# Designing a minibinder for the K-box domain of rice MADS-box transcription factor 29

The target was the K-box domain of MADS-box transcription factor 29 from Oryza sativa subsp. japonica.

Target sequence: DQQIFVEMTRMRNEMEKLDGGIRRFTGDDLSNLTLADINDLEQQLEFSVTKVRARKHQLLNQQLDNLRRKEHILEDQNSFLCRMINENHHQ

Starting binder sequence: SEEEIREVAERLIKSGFNLFKLAEKVDNSSPLAVQIVKRFDVAFDAWKKVGATKEQIELAERVIEKFSKSSDPKVRELAEELKEELEVVKALS

Every structure and every effect on binding described here was predicted by computer, not measured.

## The middle of the target helix

Variant 1 changed binder Arg39 to Asn, Val42 to Lys and Lys74 to Glu. On the binder's second helix, Arg39 had rested against target Ile73 and Gln77, and Val42 against target Lys70 and Leu74. Lys74, on its fourth helix, had made no lasting contact.

Predicted binding was stronger, and this variant became the baseline, the design on which further mutations were made. Asn39 hydrogen-bonded to target Gln77 and touched Leu74, Lys42 spanned target Lys70, Ile73 and Leu74, and Glu74 stayed off the interface. Binder Gln35 lost its own hydrogen bond to target Gln77. Lysine's long hydrocarbon stem may have covered the hydrophobic patch better than valine, although no single mutation could be credited.

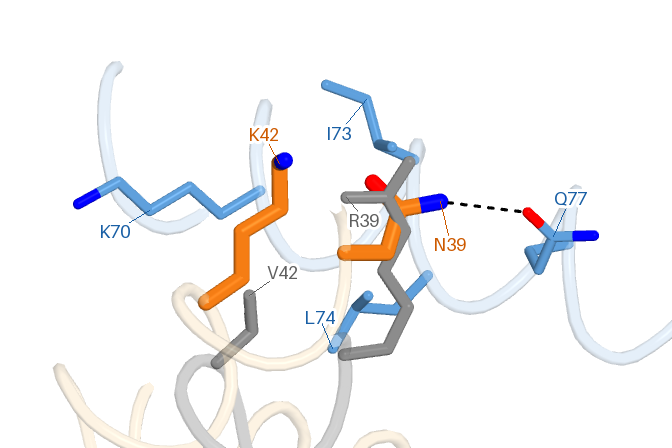
Val42 to Lys and Arg39 to Asn beside target Lys70, Ile73, Leu74 and Gln77, with old side chains gray, new ones orange and target residues blue. The close-ups each come from a single predicted structure, whose polar contacts are dashed; the text goes by what most predictions agree on, which may be fewer bonds.

Variant 2 changed Asn18 to Gln and Leu22 to Gln on the binder's first helix, and Gln35 to Asn on its second. Asn18 had grazed target Asn78, Leu22 had covered target Asn78, Leu81, Cys82 and Ile85, and Gln35 had leaned on target Gln77.

Predicted binding was essentially unchanged, so the baseline stayed. Gln18 settled against target Asn78, while Asn35 scarcely reached target Gln77. Gln22 kept target Leu81 and hydrogen-bonded to the backbone of target Asn78 and Cys82. These polar contacts may have roughly offset the lost hydrophobic packing.

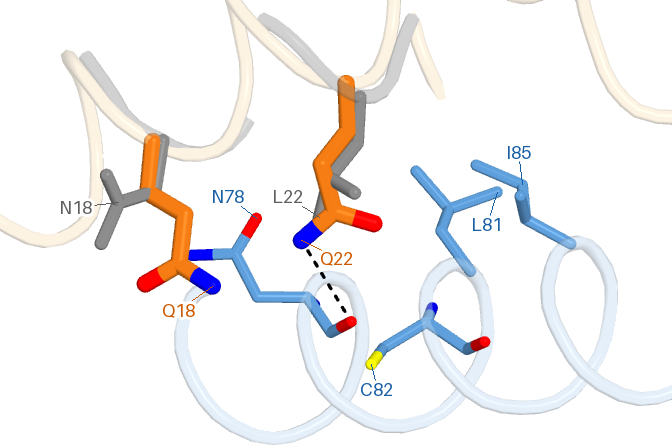
Leu22 to Gln and Asn18 to Gln, with target Asn78, Leu81, Cys82 and Ile85.

## The target's leucines and the binder's first helix

Variant 3 combined Ile5 to Val, Asp45 to Glu and Lys49 to Glu. Ile5, early in the first helix, had packed against target Leu60, Gln63 and Leu64. On the second helix, Asp45 had formed a salt bridge with target Lys70, and Lys49 had brushed target Asp1 and Gln63.

It ranked lower and was dropped. Val5 no longer reached target Leu60, Glu45 traded the salt bridge for a hydrogen bond to the backbone of target Asp1, and Glu49 hydrogen-bonded to target Gln63. Binder Glu4 also lost its salt bridge with target Arg68. Valine is one carbon smaller than isoleucine, so thinner hydrophobic coverage was one plausible cause.

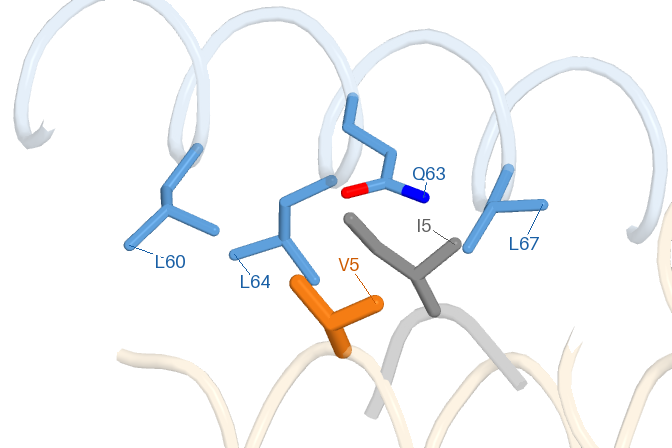
Ile5 to Val, with target Leu60, Gln63, Leu64 and Leu67.

Variant 4 altered the first helix with Leu12 to Val, Ser15 to Ala and Asn18 to Lys. Leu12 had touched target Lys70, Glu71 and Leu74. Ser15 had met target Leu74 and Glu75, with a hydrogen bond to Glu75 and a backbone hydrogen bond with Asn78. Binder Asn18 had only skimmed target Asn78.

Predicted binding improved, and all three mutations entered the baseline. Val12 sat against target Leu67 and Glu71, Ala15 retained target Leu74 and the backbone bond, and Lys18 lay against target Asn78. Smaller side chains may have let the helices fit together better, and alanine and lysine favor a helix more than serine and asparagine do.

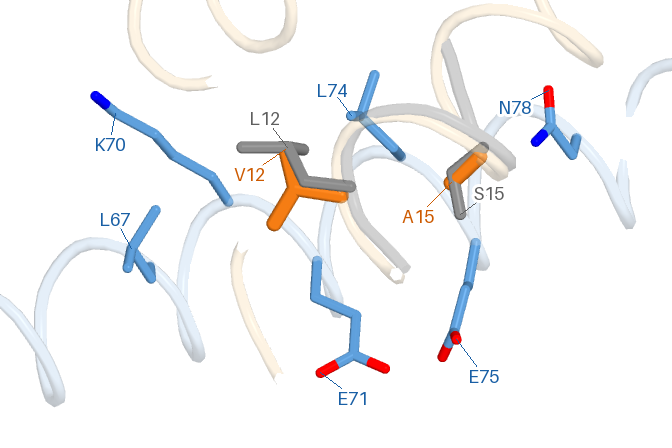
Ser15 to Ala and Leu12 to Val, with target Leu67, Lys70, Glu71, Leu74, Glu75 and Asn78.

Variant 5 carried Val8 to Ile, Ala15 to Ser and Lys18 to Glu. Val8 had nestled among target Leu64, Leu67 and Arg68, while Ala15 had contacted target Leu74 and Asn78, and Lys18 target Asn78.

Predicted binding was weaker, and the baseline was retained. Ile8 kept target Leu67 and Arg68 but lost Leu64, whereas Ser15 and Glu18 preserved their predecessors' contacts. Isoleucine may have fitted this site poorly, though the charge reversal at binder position 18 could also have mattered.

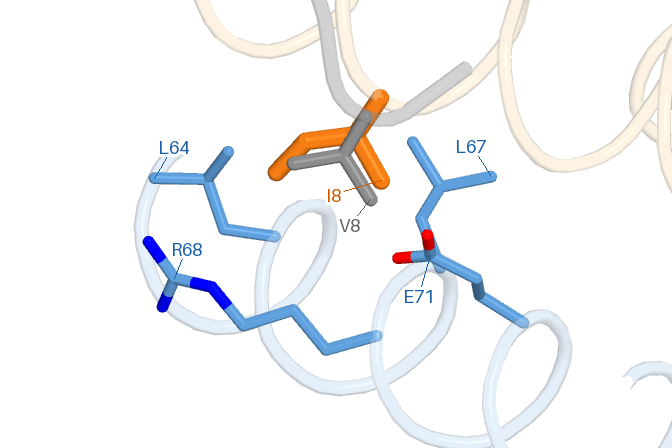
Val8 to Ile, with target Leu64, Leu67, Arg68 and Glu71.

## Around target Lys70, Gln77 and Ile85

Variant 6 changed Ala15 to Ser, Asp45 to Gly and Lys54 to Glu. Ala15 had adjoined target Leu74 and Asn78, and Asp45 had paired with target Lys70. Lys54, on the binder's third helix, had no regular target partner.

This variant ranked about level with the baseline and was not adopted. Ser15 made the same contacts as alanine, and neither Gly45 nor Glu54 engaged the target. Unless opposing effects cancelled, serine was tolerated and the salt bridge to target Lys70 contributed little.

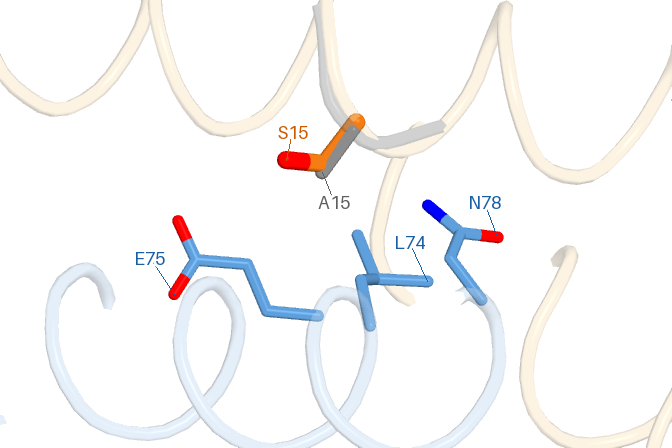
Ala15 to Ser, with target Leu74, Glu75 and Asn78.

Variant 7 introduced Lys25 to Met, Asn39 to Leu and Lys49 to Thr. Lys25, ending the first helix, had rested on target Ile85. Asn39 had hydrogen-bonded to target Gln77, and Lys49 had just reached target Gln63.

It ranked far lower and was discarded. The binder could not be placed reliably, so no new contacts could explain the fall. Leucine's side chain cannot make asparagine's hydrogen bond, which made binder position 39 a suspect without clearing the other two.

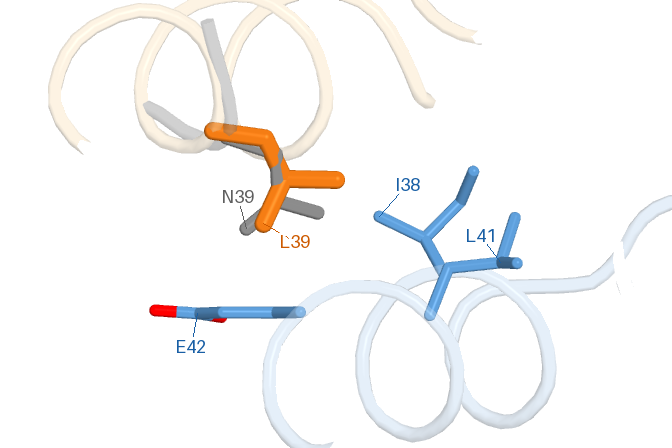
Asn39 to Leu, with the old binder overlaid on the new pose and target Ile38, Leu41 and Glu42 drawn.

Variant 8 brought Val26 to Trp, Leu32 to Phe and Asp45 to Gln. Val26, in a binder loop, had grazed target Leu81. Leu32, on the second helix, had packed against target Phe80 and Met84, and Asp45 had bridged to target Lys70.

Predicted binding hardly moved, and the baseline stood. Trp26 spread over target Leu81, Met84 and Ile85, but Phe32 touched only target Phe80, and binder Leu22 and Lys25 both lost target Ile85. Gln45 made only faint contact with target Lys70. The tryptophan seemed mostly to take over surface that its neighbors had already covered.

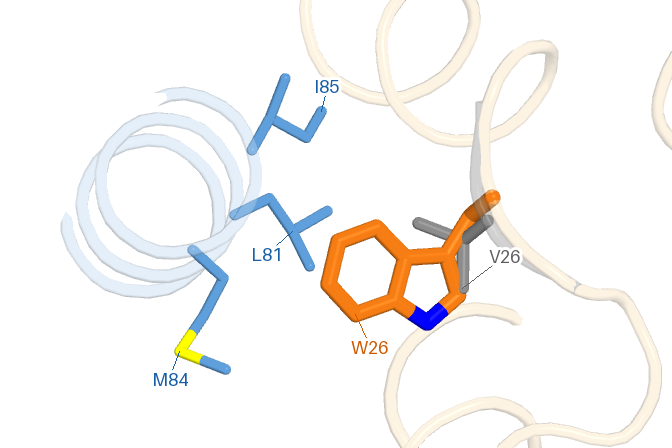
Val26 to Trp, with target Leu81, Met84 and Ile85.

## The patch around target Leu67

Variant 9 changed Val8 to Glu, Arg11 to Leu and Val12 to Arg, all on the first helix. Between them, the valines had covered target Leu64, Leu67, Arg68 and Glu71, and Arg11 had formed a salt bridge with target Glu71.

Predicted binding was greatly reduced, and the mutations were rejected. No trustworthy pose emerged. A likely reason was the cost of burying charged groups against leucines, although removing the salt bridge could have added to the loss.

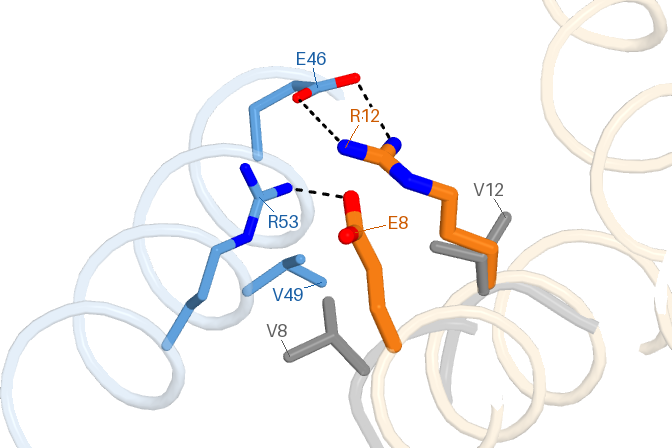
Val8 to Glu and Val12 to Arg, with the old binder overlaid on the new pose and target Glu46, Val49 and Arg53 drawn.

Variant 10 restored three starting residues through Val12 to Leu, Ala15 to Ser and Lys42 to Val. Val12 had touched target Leu67 and Glu71, Ala15 target Leu74 and Asn78, and Lys42 target Lys70, Ile73 and Leu74.

It ranked slightly lower, leaving the baseline in place. Leu12 shifted from target Leu67 to Lys70 and Leu74, Ser15 matched alanine's contacts, and Val42 lost target Ile73. This suggested a mild preference for the newer residues as a group.

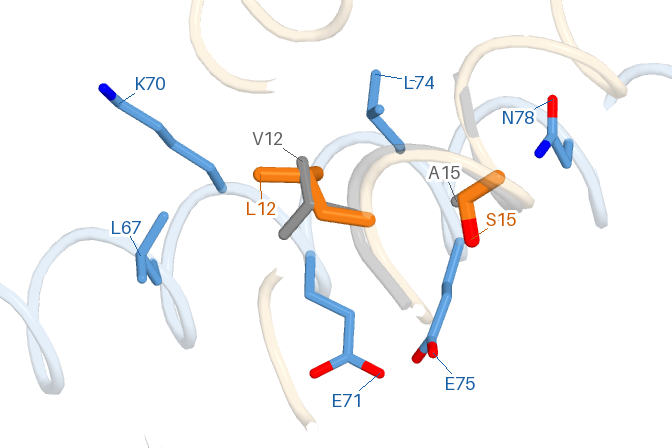
Val12 to Leu and Ala15 to Ser, with target Leu67, Lys70, Glu71, Leu74, Glu75 and Asn78.

Variant 11 combined Phe17 to Ile, Phe40 to Leu and Lys49 to Ile. The phenylalanines, on the binder's first and second helices, had made no persistent target contact, and Lys49 had brushed target Gln63.

Predicted binding was slightly stronger, and this variant became the baseline. Ile17 and Leu40 remained off the interface, while Ile49 packed against target Leu67 and binder Leu19 gained target Gln77. Extra hydrophobic cover for target Leu67 was a plausible explanation, but effects within the binder could not be excluded.

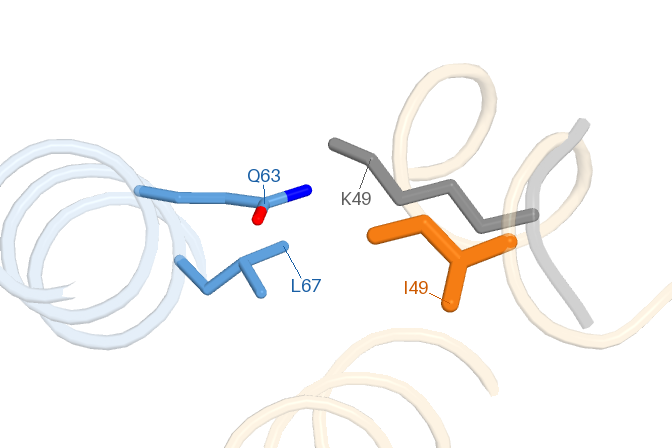
Lys49 to Ile, with target Gln63 and Leu67.

## Beside target Arg68 and Lys70

Variant 12 carried Gln35 to Phe, Asp45 to Leu and Val75 to Leu. Gln35 had lain against target Gln77, and Asp45 had paired with target Lys70. Val75, on the binder's fourth helix, had been away from the interface.

Predicted binding was much weaker, and the variant was set aside. Without a dependable pose, contacts offered no explanation. Losing the salt bridge was unlikely to be enough, since variants with Gly45 or Gln45 had held level. Bulky hydrophobic replacements may instead have disturbed the docking or the binder's own packing.

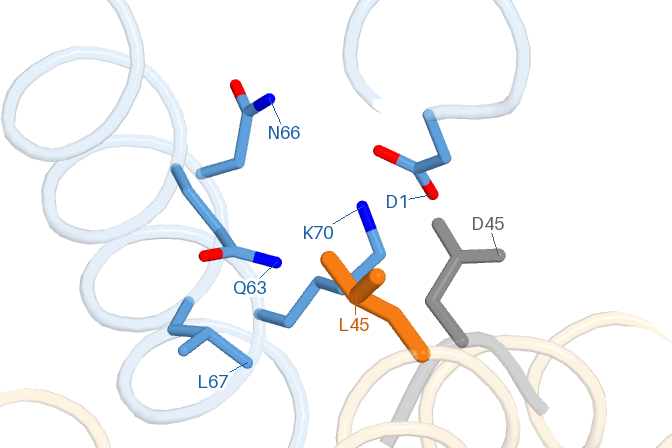
Asp45 to Leu, with target Asp1, Gln63, Asn66, Leu67 and Lys70.

Variant 13 changed Val8 to Ile, Asn39 to Gln and Val75 to Ile. Val8 had sat among target Leu64, Leu67 and Arg68, Asn39 had hydrogen-bonded to target Gln77, and Val75 had lacked a steady partner on the target.

It ranked lower and was not kept. Ile8 retained valine's partners, but binder Glu4 lost both target Leu64 and its salt bridge with target Arg68. Gln39 touched target Gln77 without the hydrogen bond. An extra carbon at binder position 8, 39 or both may have upset a close fit.

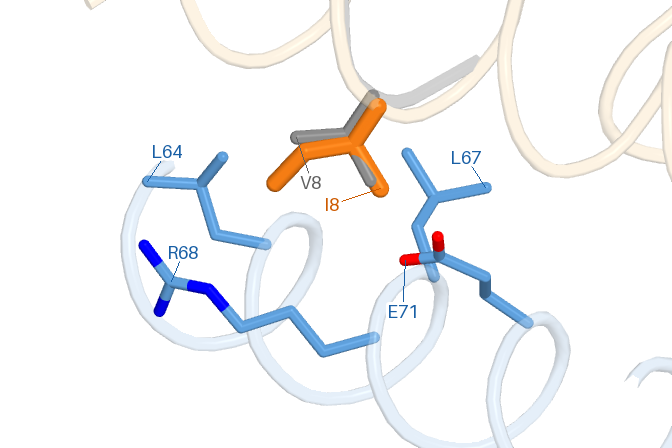
Val8 to Ile, beside target Leu64, Leu67, Arg68 and Glu71.

Variant 14 introduced Glu4 to Ile, Gln35 to His and Lys42 to Met. Glu4 had touched target Leu64 and bridged to target Arg68, Gln35 had met target Gln77, and Lys42 had stretched across target Lys70, Ile73 and Leu74.

Predicted binding was about the same, so the baseline remained. Ile4 kept target Leu64 without the salt bridge, His35 had no lasting contact, and Met42 kept all of lysine's partners. Reach therefore seemed more important than charge at binder position 42, and the Glu4 salt bridge looked dispensable.

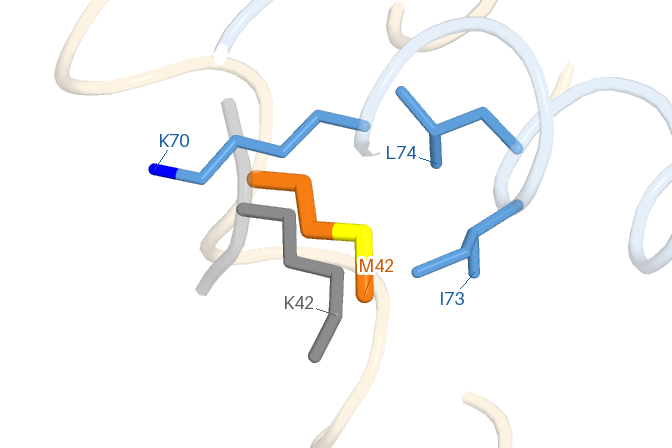
Lys42 to Met, with target Lys70, Ile73 and Leu74.

Variant 15 combined Val8 to Ile, Ala15 to Ser and Asn39 to Gln. Val8 had contacted target Leu64, Leu67 and Arg68, Ala15 target Leu74 and Asn78, and Asn39 target Gln77.

Predicted binding was reduced, and the baseline held. Ser15 added a hydrogen bond to target Glu75 and Ile8 kept valine's partners, but Gln39 again lacked the hydrogen bond and binder Glu4 again lost its contacts. The resemblance to variant 13 pointed to their shared mutations, Val8 to Ile and Asn39 to Gln, without separating them.

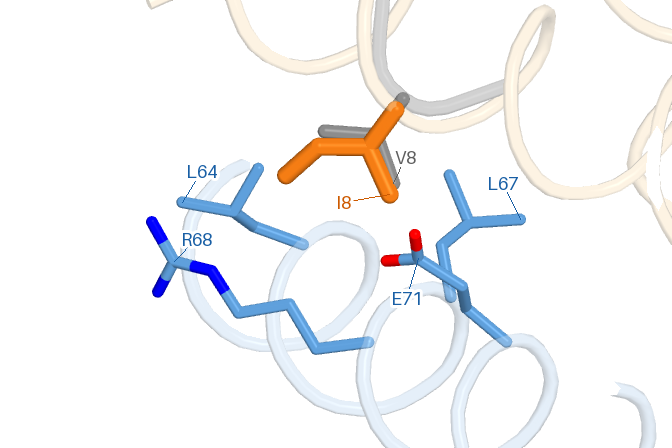
Val8 to Ile, shown with target Leu64, Leu67, Arg68 and Glu71.

## The whole interface

The best design was variant 11, which also carried the mutations of variants 1 and 4. It ranked far higher than the starting binder, and its interface was predicted with moderate confidence.

Final binder sequence: SEEEIREVAERVIKAGIKLFKLAEKVDNSSPLAVQIVKNLDKAFDAWKIVGATKEQIELAERVIEKFSKSSDPEVRELAEELKEELEVVKALS

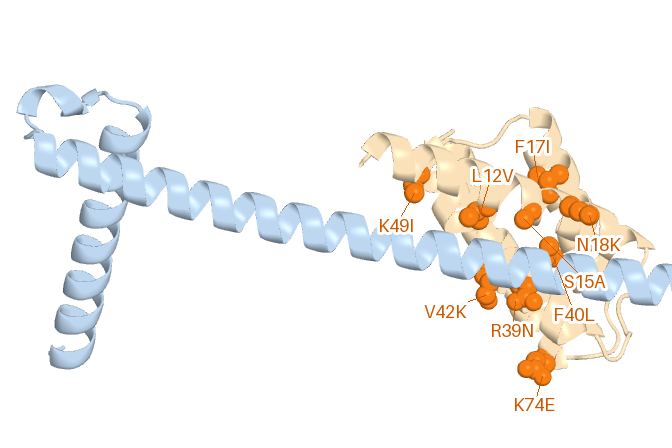
The final complex, with the target pale blue, the binder pale orange and side chains that differ from the start as orange spheres.

The predictions favored two binder helices lying along the target helix from Leu60 to Ile85. Because mutations always came in groups, the preference at each position remained an inference. Target Leu60, Leu64, Leu67 and Leu74 were best met by hydrophobic side chains of matched size: isoleucine at binder positions 5 and 49, valine at 8 and 12, and alanine at 15, where serine was tolerated. In the middle, the predictions favored a short hydrogen-bonding Asn39 facing target Gln77, and a long lysine or methionine at position 42 across target Ile73 and Leu74. Binder Leu22, Lys25, Leu32 and Ile36 covered the stretch from target Phe80 to Ile85, where added aromatic bulk brought no net gain.

The salt bridges from binder Glu4 and Asp45 appeared optional. The predictions disfavored variants that shortened Ile5, enlarged Val8 or replaced Asn39. The largest predicted losses came with charges at binder positions 8 and 12, or with sets of mutations that put hydrophobic residues in place of polar ones facing target Gln77.